# Designing a minibinder against a Portibacter DUF2141 protein

The site on this DUF2141 domain-containing protein from Portibacter posed a mixed chemical problem. Its strands and loops presented aromatic and aliphatic groups close to several lysines and arginines. A binder had to cover that greasy surface without cutting charged groups or backbone amides off from water and leaving them unpartnered.

Target sequence: MTYIIYLAIQLILNNPTALAQEAYVNDKSNIVVHVTNIENMEGEILVGIYDSKKTFRKIKKVFKYAIQPVENGQEVIVIEDVPSGQYAIALFQDVNGNRKFDTNFMGVPKEPFGFSTNYVVKRRAPKFNEVLFEHGGNQDTEMTIDMQEW

Starting minibinder, 93 residues: KIKFRGYFYYGFVSRGEVREKFLRFYKGLEDAGISPEDHFRSEGYSDEEIAILLRRMRALARDLLRHIGEEEEDDEIEFSDEEARELLEDLLA

This is the structural model for those sequences.
Amino acid sequence: MTYIIYLAIQLILNNPTALAQEAYVNDKSNIVVHVTNIENMEGEILVGIYDSKKTFRKIKKVFKYAIQPVENGQEVIVIEDVPSGQYAIALFQDVNGNRKFDTNFMGVPKEPFGFSTNYVVKRRAPKFNEVLFEHGGNQDTEMTIDMQEW
Amino acid sequence: KIKFRGYFYYGFVSRGEVREKFLRFYKGLEDAGISPEDHFRSEGYSDEEIAILLRRMRALARDLLRHIGEEEEDDEIEFSDEEARELLEDLLA
């Protein structure tokens, strides 16, 4: 045991407010997504958590993600240790295993999809701010997203 | 079976990505001297289905034309804005 460990303990003891603030601002909790209305039992559900407008719609710039094999008509997908903040969720069922969201030449989705707040798509994909939600980080955020086909 | 809603810009695809895929499709047909109608007929679509497909293609072309230059910074654009405008206007003529 060295002087460095002793010094670190003394710094902690002399700054109790800093410890309280660190614990408070480091709250992380899970985002729990109940995916329903899964009609095809093939492939995997890919769930992406996005933290900005510029990264929304870009799989390679996803903030956090989870992948869940489909086993029945409902899946529970947990994205762990998400800091407090504002996020959007975009998810799809990767039926053919290519890890891409497939469309035809006109941009029509070939795979089922869903968005946070259970947003119902009508004419166009939602903008980031249209599916944005708050995550407190001190309790799990829980939502249901119904799979949609275009 | 063809779904006949509008076109879709989902969280994993952008208008720029749709533009480029659409233009590659149309340019390919134009270079081969094949009309979209004849292409769809060769794919086995009925006359009614072809009419719907052509209407959707024209609607998409109008939307893409209105938004030329508004592609996202990291979109992989192969057709210049001038080329895109020319192809889209040709399709709509």

All structures and binding effects described here were computed rather than measured.

At the start, binder F8 and F12 reached from a loop onto the target's hydrophobic patch. The binder's helices gathered around target F105 and M106, and its acidic E72 and D74 paired with target lysines. Each trial mutated the best design so far, called the parent. Below, residues belong to the binder unless identified as the target's.

1. Y9F removed the hydroxyl from a loop tyrosine that grazed target A125. The predicted call was little change in binding, and the parent stayed. F9 made no lasting contact, which suggested that the hydroxyl had contributed little in this setting.

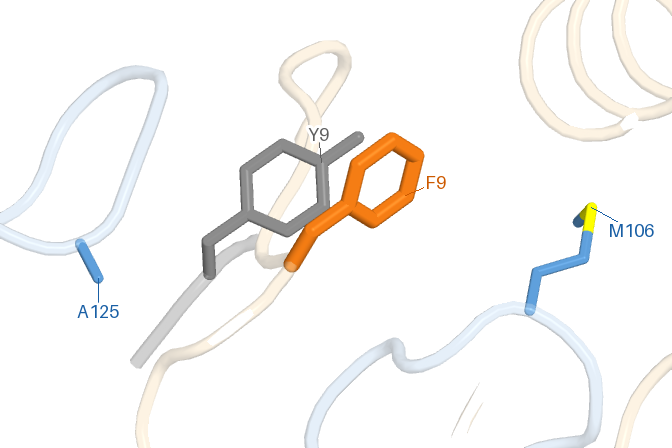
Y9F is shown with target M106 and A125, with the old side chain gray, the new one orange and target residues blue. Dashes in these pictures mark polar contacts in a single prediction; the description keeps to bonds found in a majority of the models.

2. E72D shortened the loop glutamate that formed a salt bridge with target K58. This mutation was predicted to leave binding about as it was, and it was not kept. D72 made the same bridge, probably because the flexible lysine could meet a carboxylate at either distance.

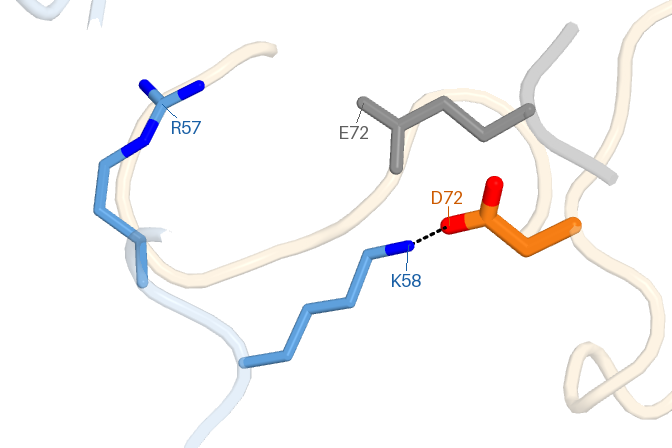
E72D is shown with target R57 and K58.

3. R56K exchanged one positive residue for another in helix 3, where arginine brushed target M106, V108 and W150. The binder bearing it was expected to engage the target about as tightly as the parent, which remained in place. Its binding geometry was uncertain, so the lysine's contacts could not be assigned.

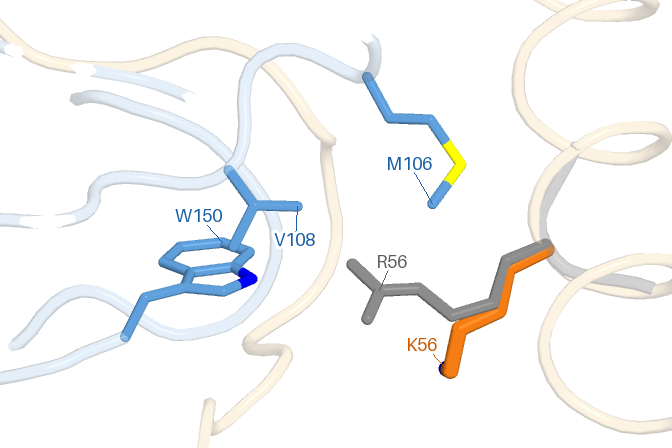
R56K is overlaid on the parent's pose beside target M106, V108 and W150.

4. F4Y, Y9F and G11L altered the N-terminal loop. F4 had no stable contact, Y9 grazed target A125, and G11 lightly touched target R57, K58 and A125. The prediction was enhanced binding, and this design became the parent. L11 nestled against target F101, F113, F115 and A125 and made a backbone hydrogen bond to target R57. F9 met target V108, while Y4 found no steady partner. Leucine plausibly filled hydrophobic space that glycine, lacking a side chain, had left empty, although the trial did not separate the three mutations.

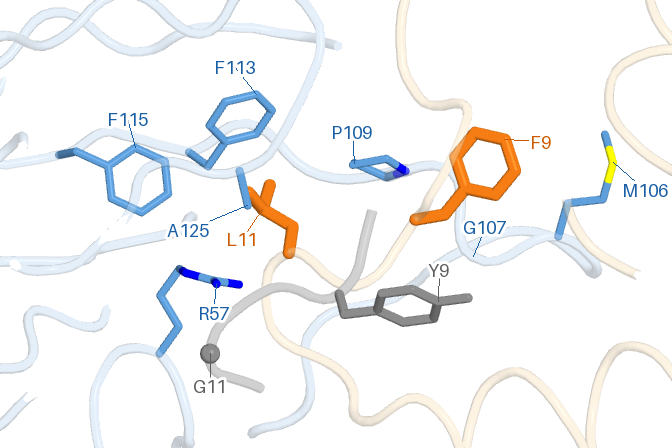
G11L and Y9F are shown with the old binder overlaid on the new pose, near target R57, M106, F113, F115 and A125.

5. K3E, L11G and V13F changed the same loop. K3 had rested on target W150 and hydrogen-bonded to its backbone, L11 had sat among the target's phenylalanines, and V13 had lain against target T103. Together they were predicted to weaken binding greatly and were discarded. No reliable bound arrangement emerged. Removing leucine may have emptied the hydrophobic space again, but the charge reversal or the bulkier residue 13 could also have mattered.

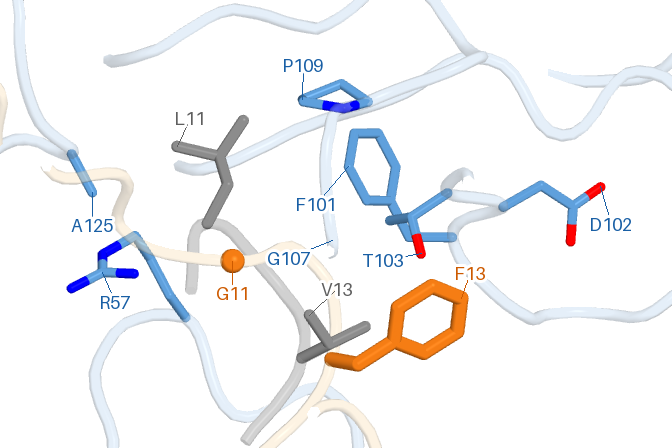
L11G and V13F are overlaid on the parent's pose near target R57, F101, T103 and A125.

6. R5Y, Y7F and L11E replaced loop residues that touched target W150, target R123 and the target's phenylalanine cluster, respectively. This binder was predicted to engage far less tightly than the parent and was dropped. It could not be placed with confidence. Burying a carboxylate among aromatic rings would carry a high cost in lost hydration, making L11E a likely but unproven cause.

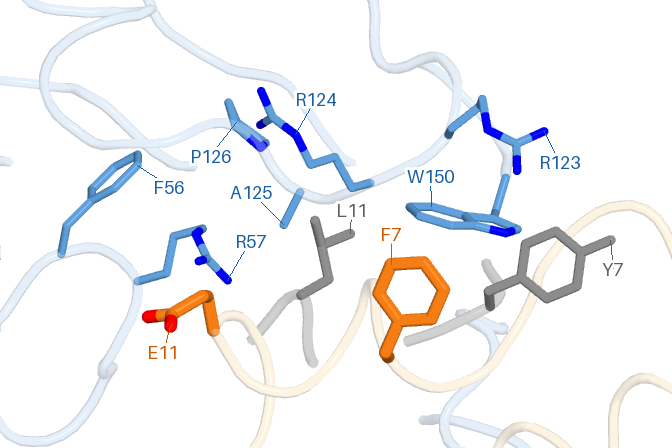
L11E and Y7F are overlaid on the parent's pose near target R57, R123, A125 and W150.

7. L11Q and E72Q put neutral amides in place of the leucine in the target's aromatic cluster and the glutamate paired with target K58. The computed call was reduced binding, so the parent stood. Neither glutamine's contacts could be trusted. Both added polarity at position 11 and the loss of a charge pair were reasonable explanations.

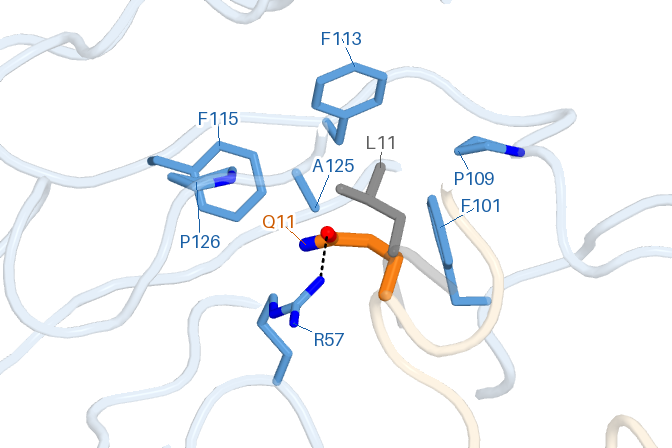
L11Q is shown with target R57, F101, F113, F115 and A125.

8. R5L, E30K and L60K spanned three regions. Loop residue R5 had leaned on target W150, E30 in helix 1 had no steady contact, and L60 in helix 3 had pressed against target M106. The mutations were predicted to strengthen binding, and all were carried forward. K60 still packed against target M106 and added a hydrogen bond to its backbone, whereas L5 and K30 had no lasting partners. Elsewhere, V18 gained contact with target M106, M57 lost it, and K21 stopped packing against target F105. Lysine's hydrocarbon stem and polar tip may have suited position 60, but its share of the gain was not isolated.

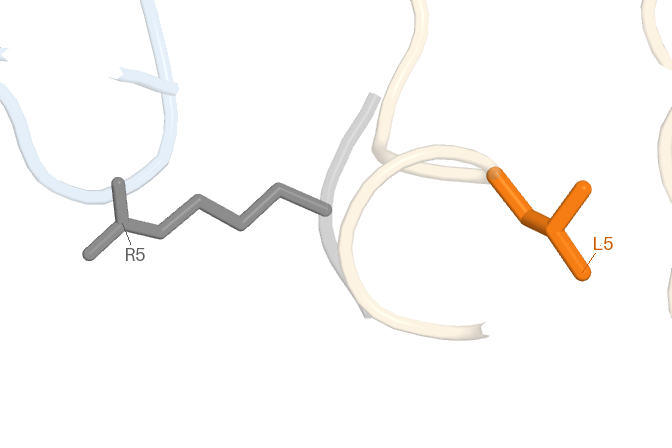
R5L is shown with the old binder overlaid on the new pose and no target residue close enough to draw.

9. Y7R and F12Y changed two loop aromatics. Y7 had skimmed target R123 and W150, while F12 had been seated against target I59, A90, L91, F92, F101 and F115. The resulting binder was expected to hold far less tightly than the parent and was rejected. R7 lay against target R123, bringing two positive charges together. Y12 kept most of the packing and hydrogen-bonded to the backbone of target A90 and L91. K21 regained target F105, but K3 lost its packing with target W150, as did V18 with target M106. Charge repulsion or the cost of burying a hydroxyl may have outweighed the new hydrogen bonds.

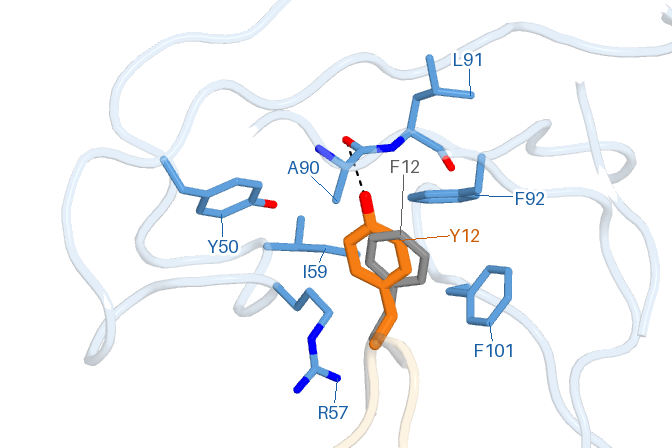
F12Y is shown with target R57, I59, A90, L91, F92 and F101.

10. V13L added one carbon to the loop residue lying against target T103. The prediction was sharply reduced binding, and valine was retained. The modelled complex was too uncertain to show why. Leucine may have crowded the site, or valine's branching next to the backbone may have helped shape the loop.

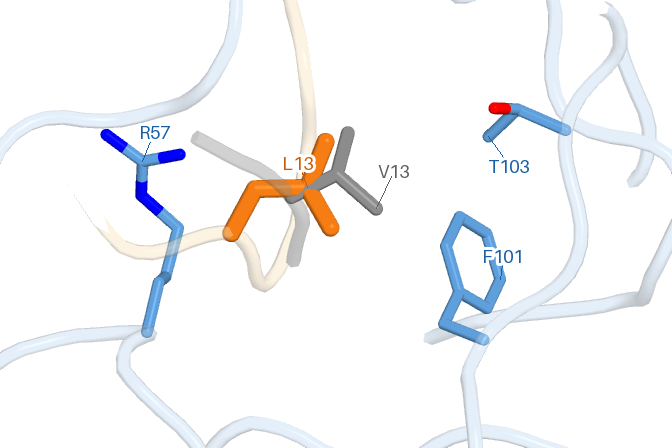
V13L is shown with target R57, F101 and T103.

11. L53I in helix 3 and E86A in helix 4 changed residues with no steady target contact. The pair was predicted to strengthen binding and entered the parent. Neither new side chain engaged the target, although M57 recovered contact with target M106 and K3 stopped packing against target W150. A subtle adjustment of the helices was possible, but the contacts did not explain the gain.

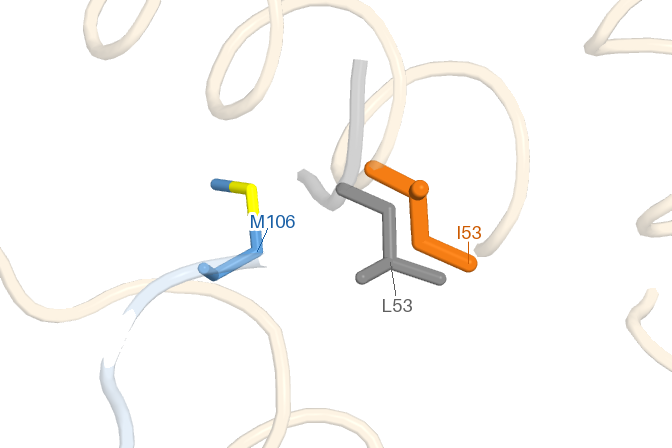
L53I is shown with target M106.

12. Y26F removed a hydroxyl from a helix 1 residue that had no lasting partner on the target. The binder bearing it was predicted to engage much less tightly than the parent and was set aside. No dependable pose was found. The hydroxyl may have supported the binder's own fold, since direct contacts offered no explanation.

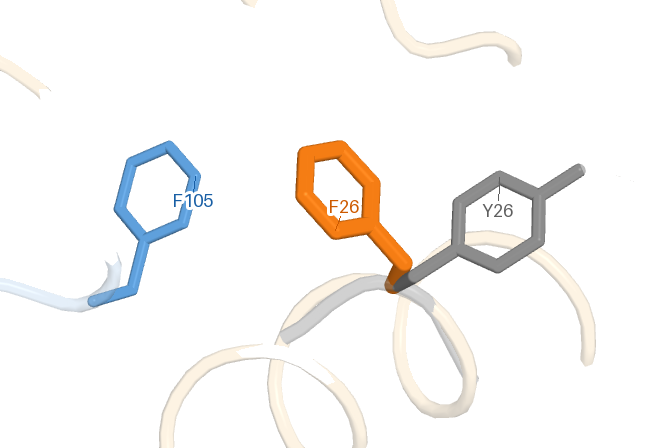
Y26F is overlaid on the parent's pose with target F105.

13. L5E, M57K and E72D came together. Loop residue L5 had no stable contact, M57 in helix 3 lay against target F105 and M106, and E72 paired with target K58. The computed call was greatly reduced binding, and none was kept. The complex had no trustworthy geometry. Because E72D alone had been about neutral in an earlier parent, suspicion fell on the new charges, particularly K57 beside hydrophobic target residues.

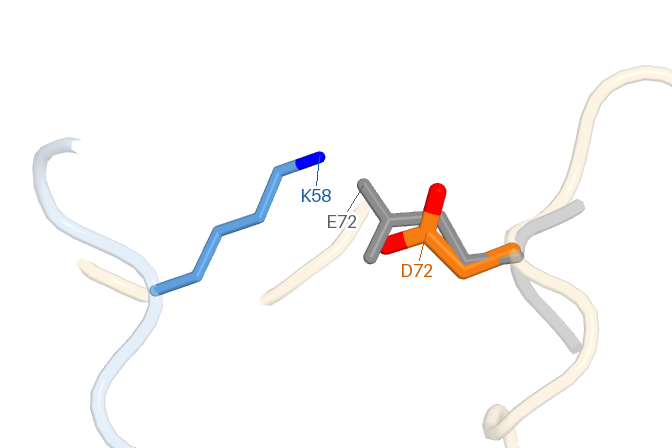
E72D is overlaid on the parent's pose beside target K58.

14. R56H replaced the helix 3 arginine, which by then only grazed target M106. The mutation was predicted to strengthen binding and gave the new parent. H56 touched that methionine just as lightly, so contacts did not account for the gain. Since lysine had made little difference earlier, histidine's compact shape or mostly neutral state may have helped.

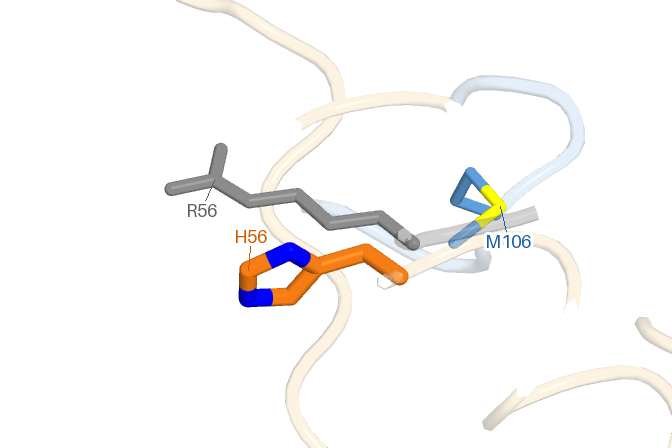
R56H is shown with target M106.

15. V13D and K21N changed two partners of target T103. The loop valine had packed against it, and K21 in helix 1 had hydrogen-bonded to its side chain and backbone. This binder was expected to engage far less tightly than the parent, which was retained. Its placement was unresolved. Aspartate probably suited a nonpolar contact poorly, and asparagine may have lacked lysine's reach.

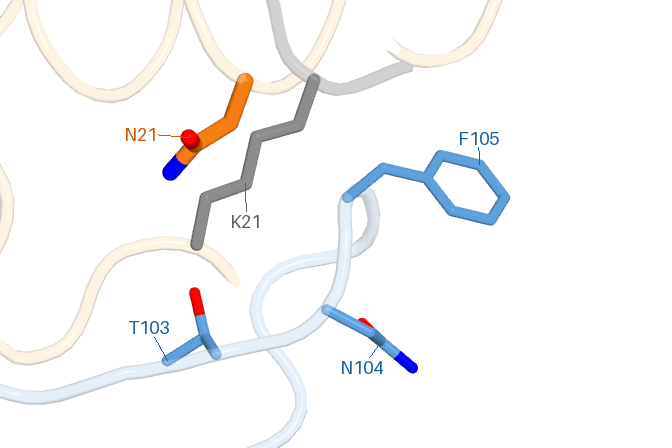
K21N is shown with target T103, N104 and F105.

16. Y10F removed the hydroxyl from a loop residue whose backbone hydrogen-bonded to target R57. The prediction was reduced binding, and tyrosine stayed. F10 preserved that bond, leaving the loss unexplained by target contacts. The hydroxyl perhaps helped organize the loop.

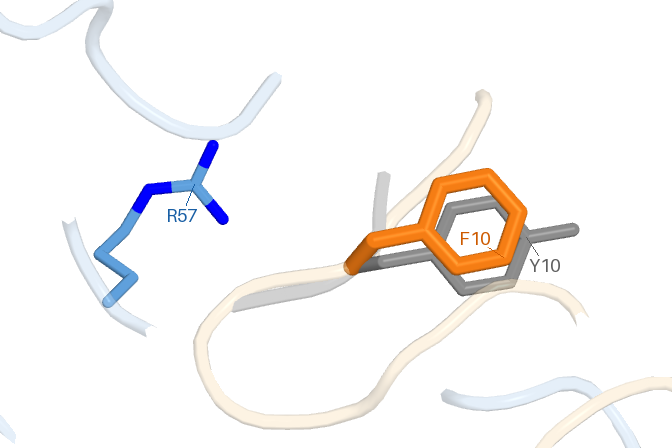
Y10F is shown with target R57.

The best design came from trial 14 and carried F4Y, R5L, Y9F, G11L, E30K, L53I, R56H, L60K and E86A. Its predicted binding was far better than the starting design's, and its interface was modelled with confidence.

Final sequence: KIKYLGYFFYLFVSRGEVREKFLRFYKGLKDAGISPEDHFRSEGYSDEEIAIILRHMRAKARDLLRHIGEEEEDDEIEFSDEEARALLEDLLA

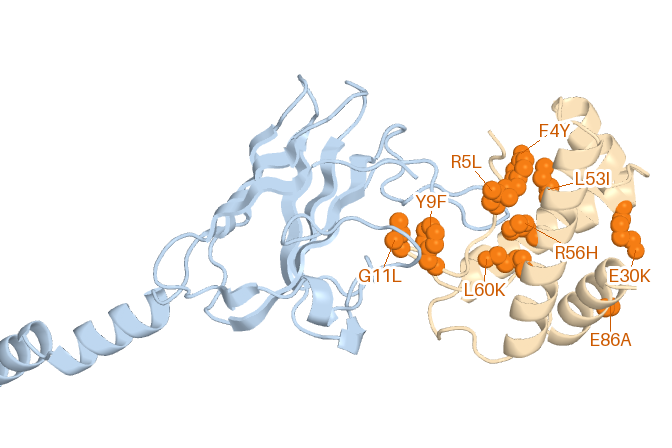
The final complex is shown with the target pale blue, the binder pale orange and side chains that differ from the start as orange spheres.

The predictions favored a binder loop with nonpolar side chains at its center: L11 against target F101, F113 and F115, F12 against target I59 and A90 to F92, and a compact V13 at target T103. Nearby, Y7 and F9 met target W150, while the backbone of residues 10 and 11 bonded to target R57.

The favored design also surrounded target F105 and M106 with Y4, F22, F25, F40 and M57. Long hydrogen-bond donors, K21 and K60, reached target T103 and M106, and an acidic residue at 72 paired with target K58. Histidine was preferred to arginine at peripheral position 56.

The predictions disfavored leucine at 13 and removal of the hydroxyls from Y10 or Y26, even though neither hydroxyl had an evident target partner. Less certainly, because these were tested only in combinations, they argued against glycine or polar residues at 11, tyrosine at 12, charge at 13 or 57, and a positive side chain facing target R123.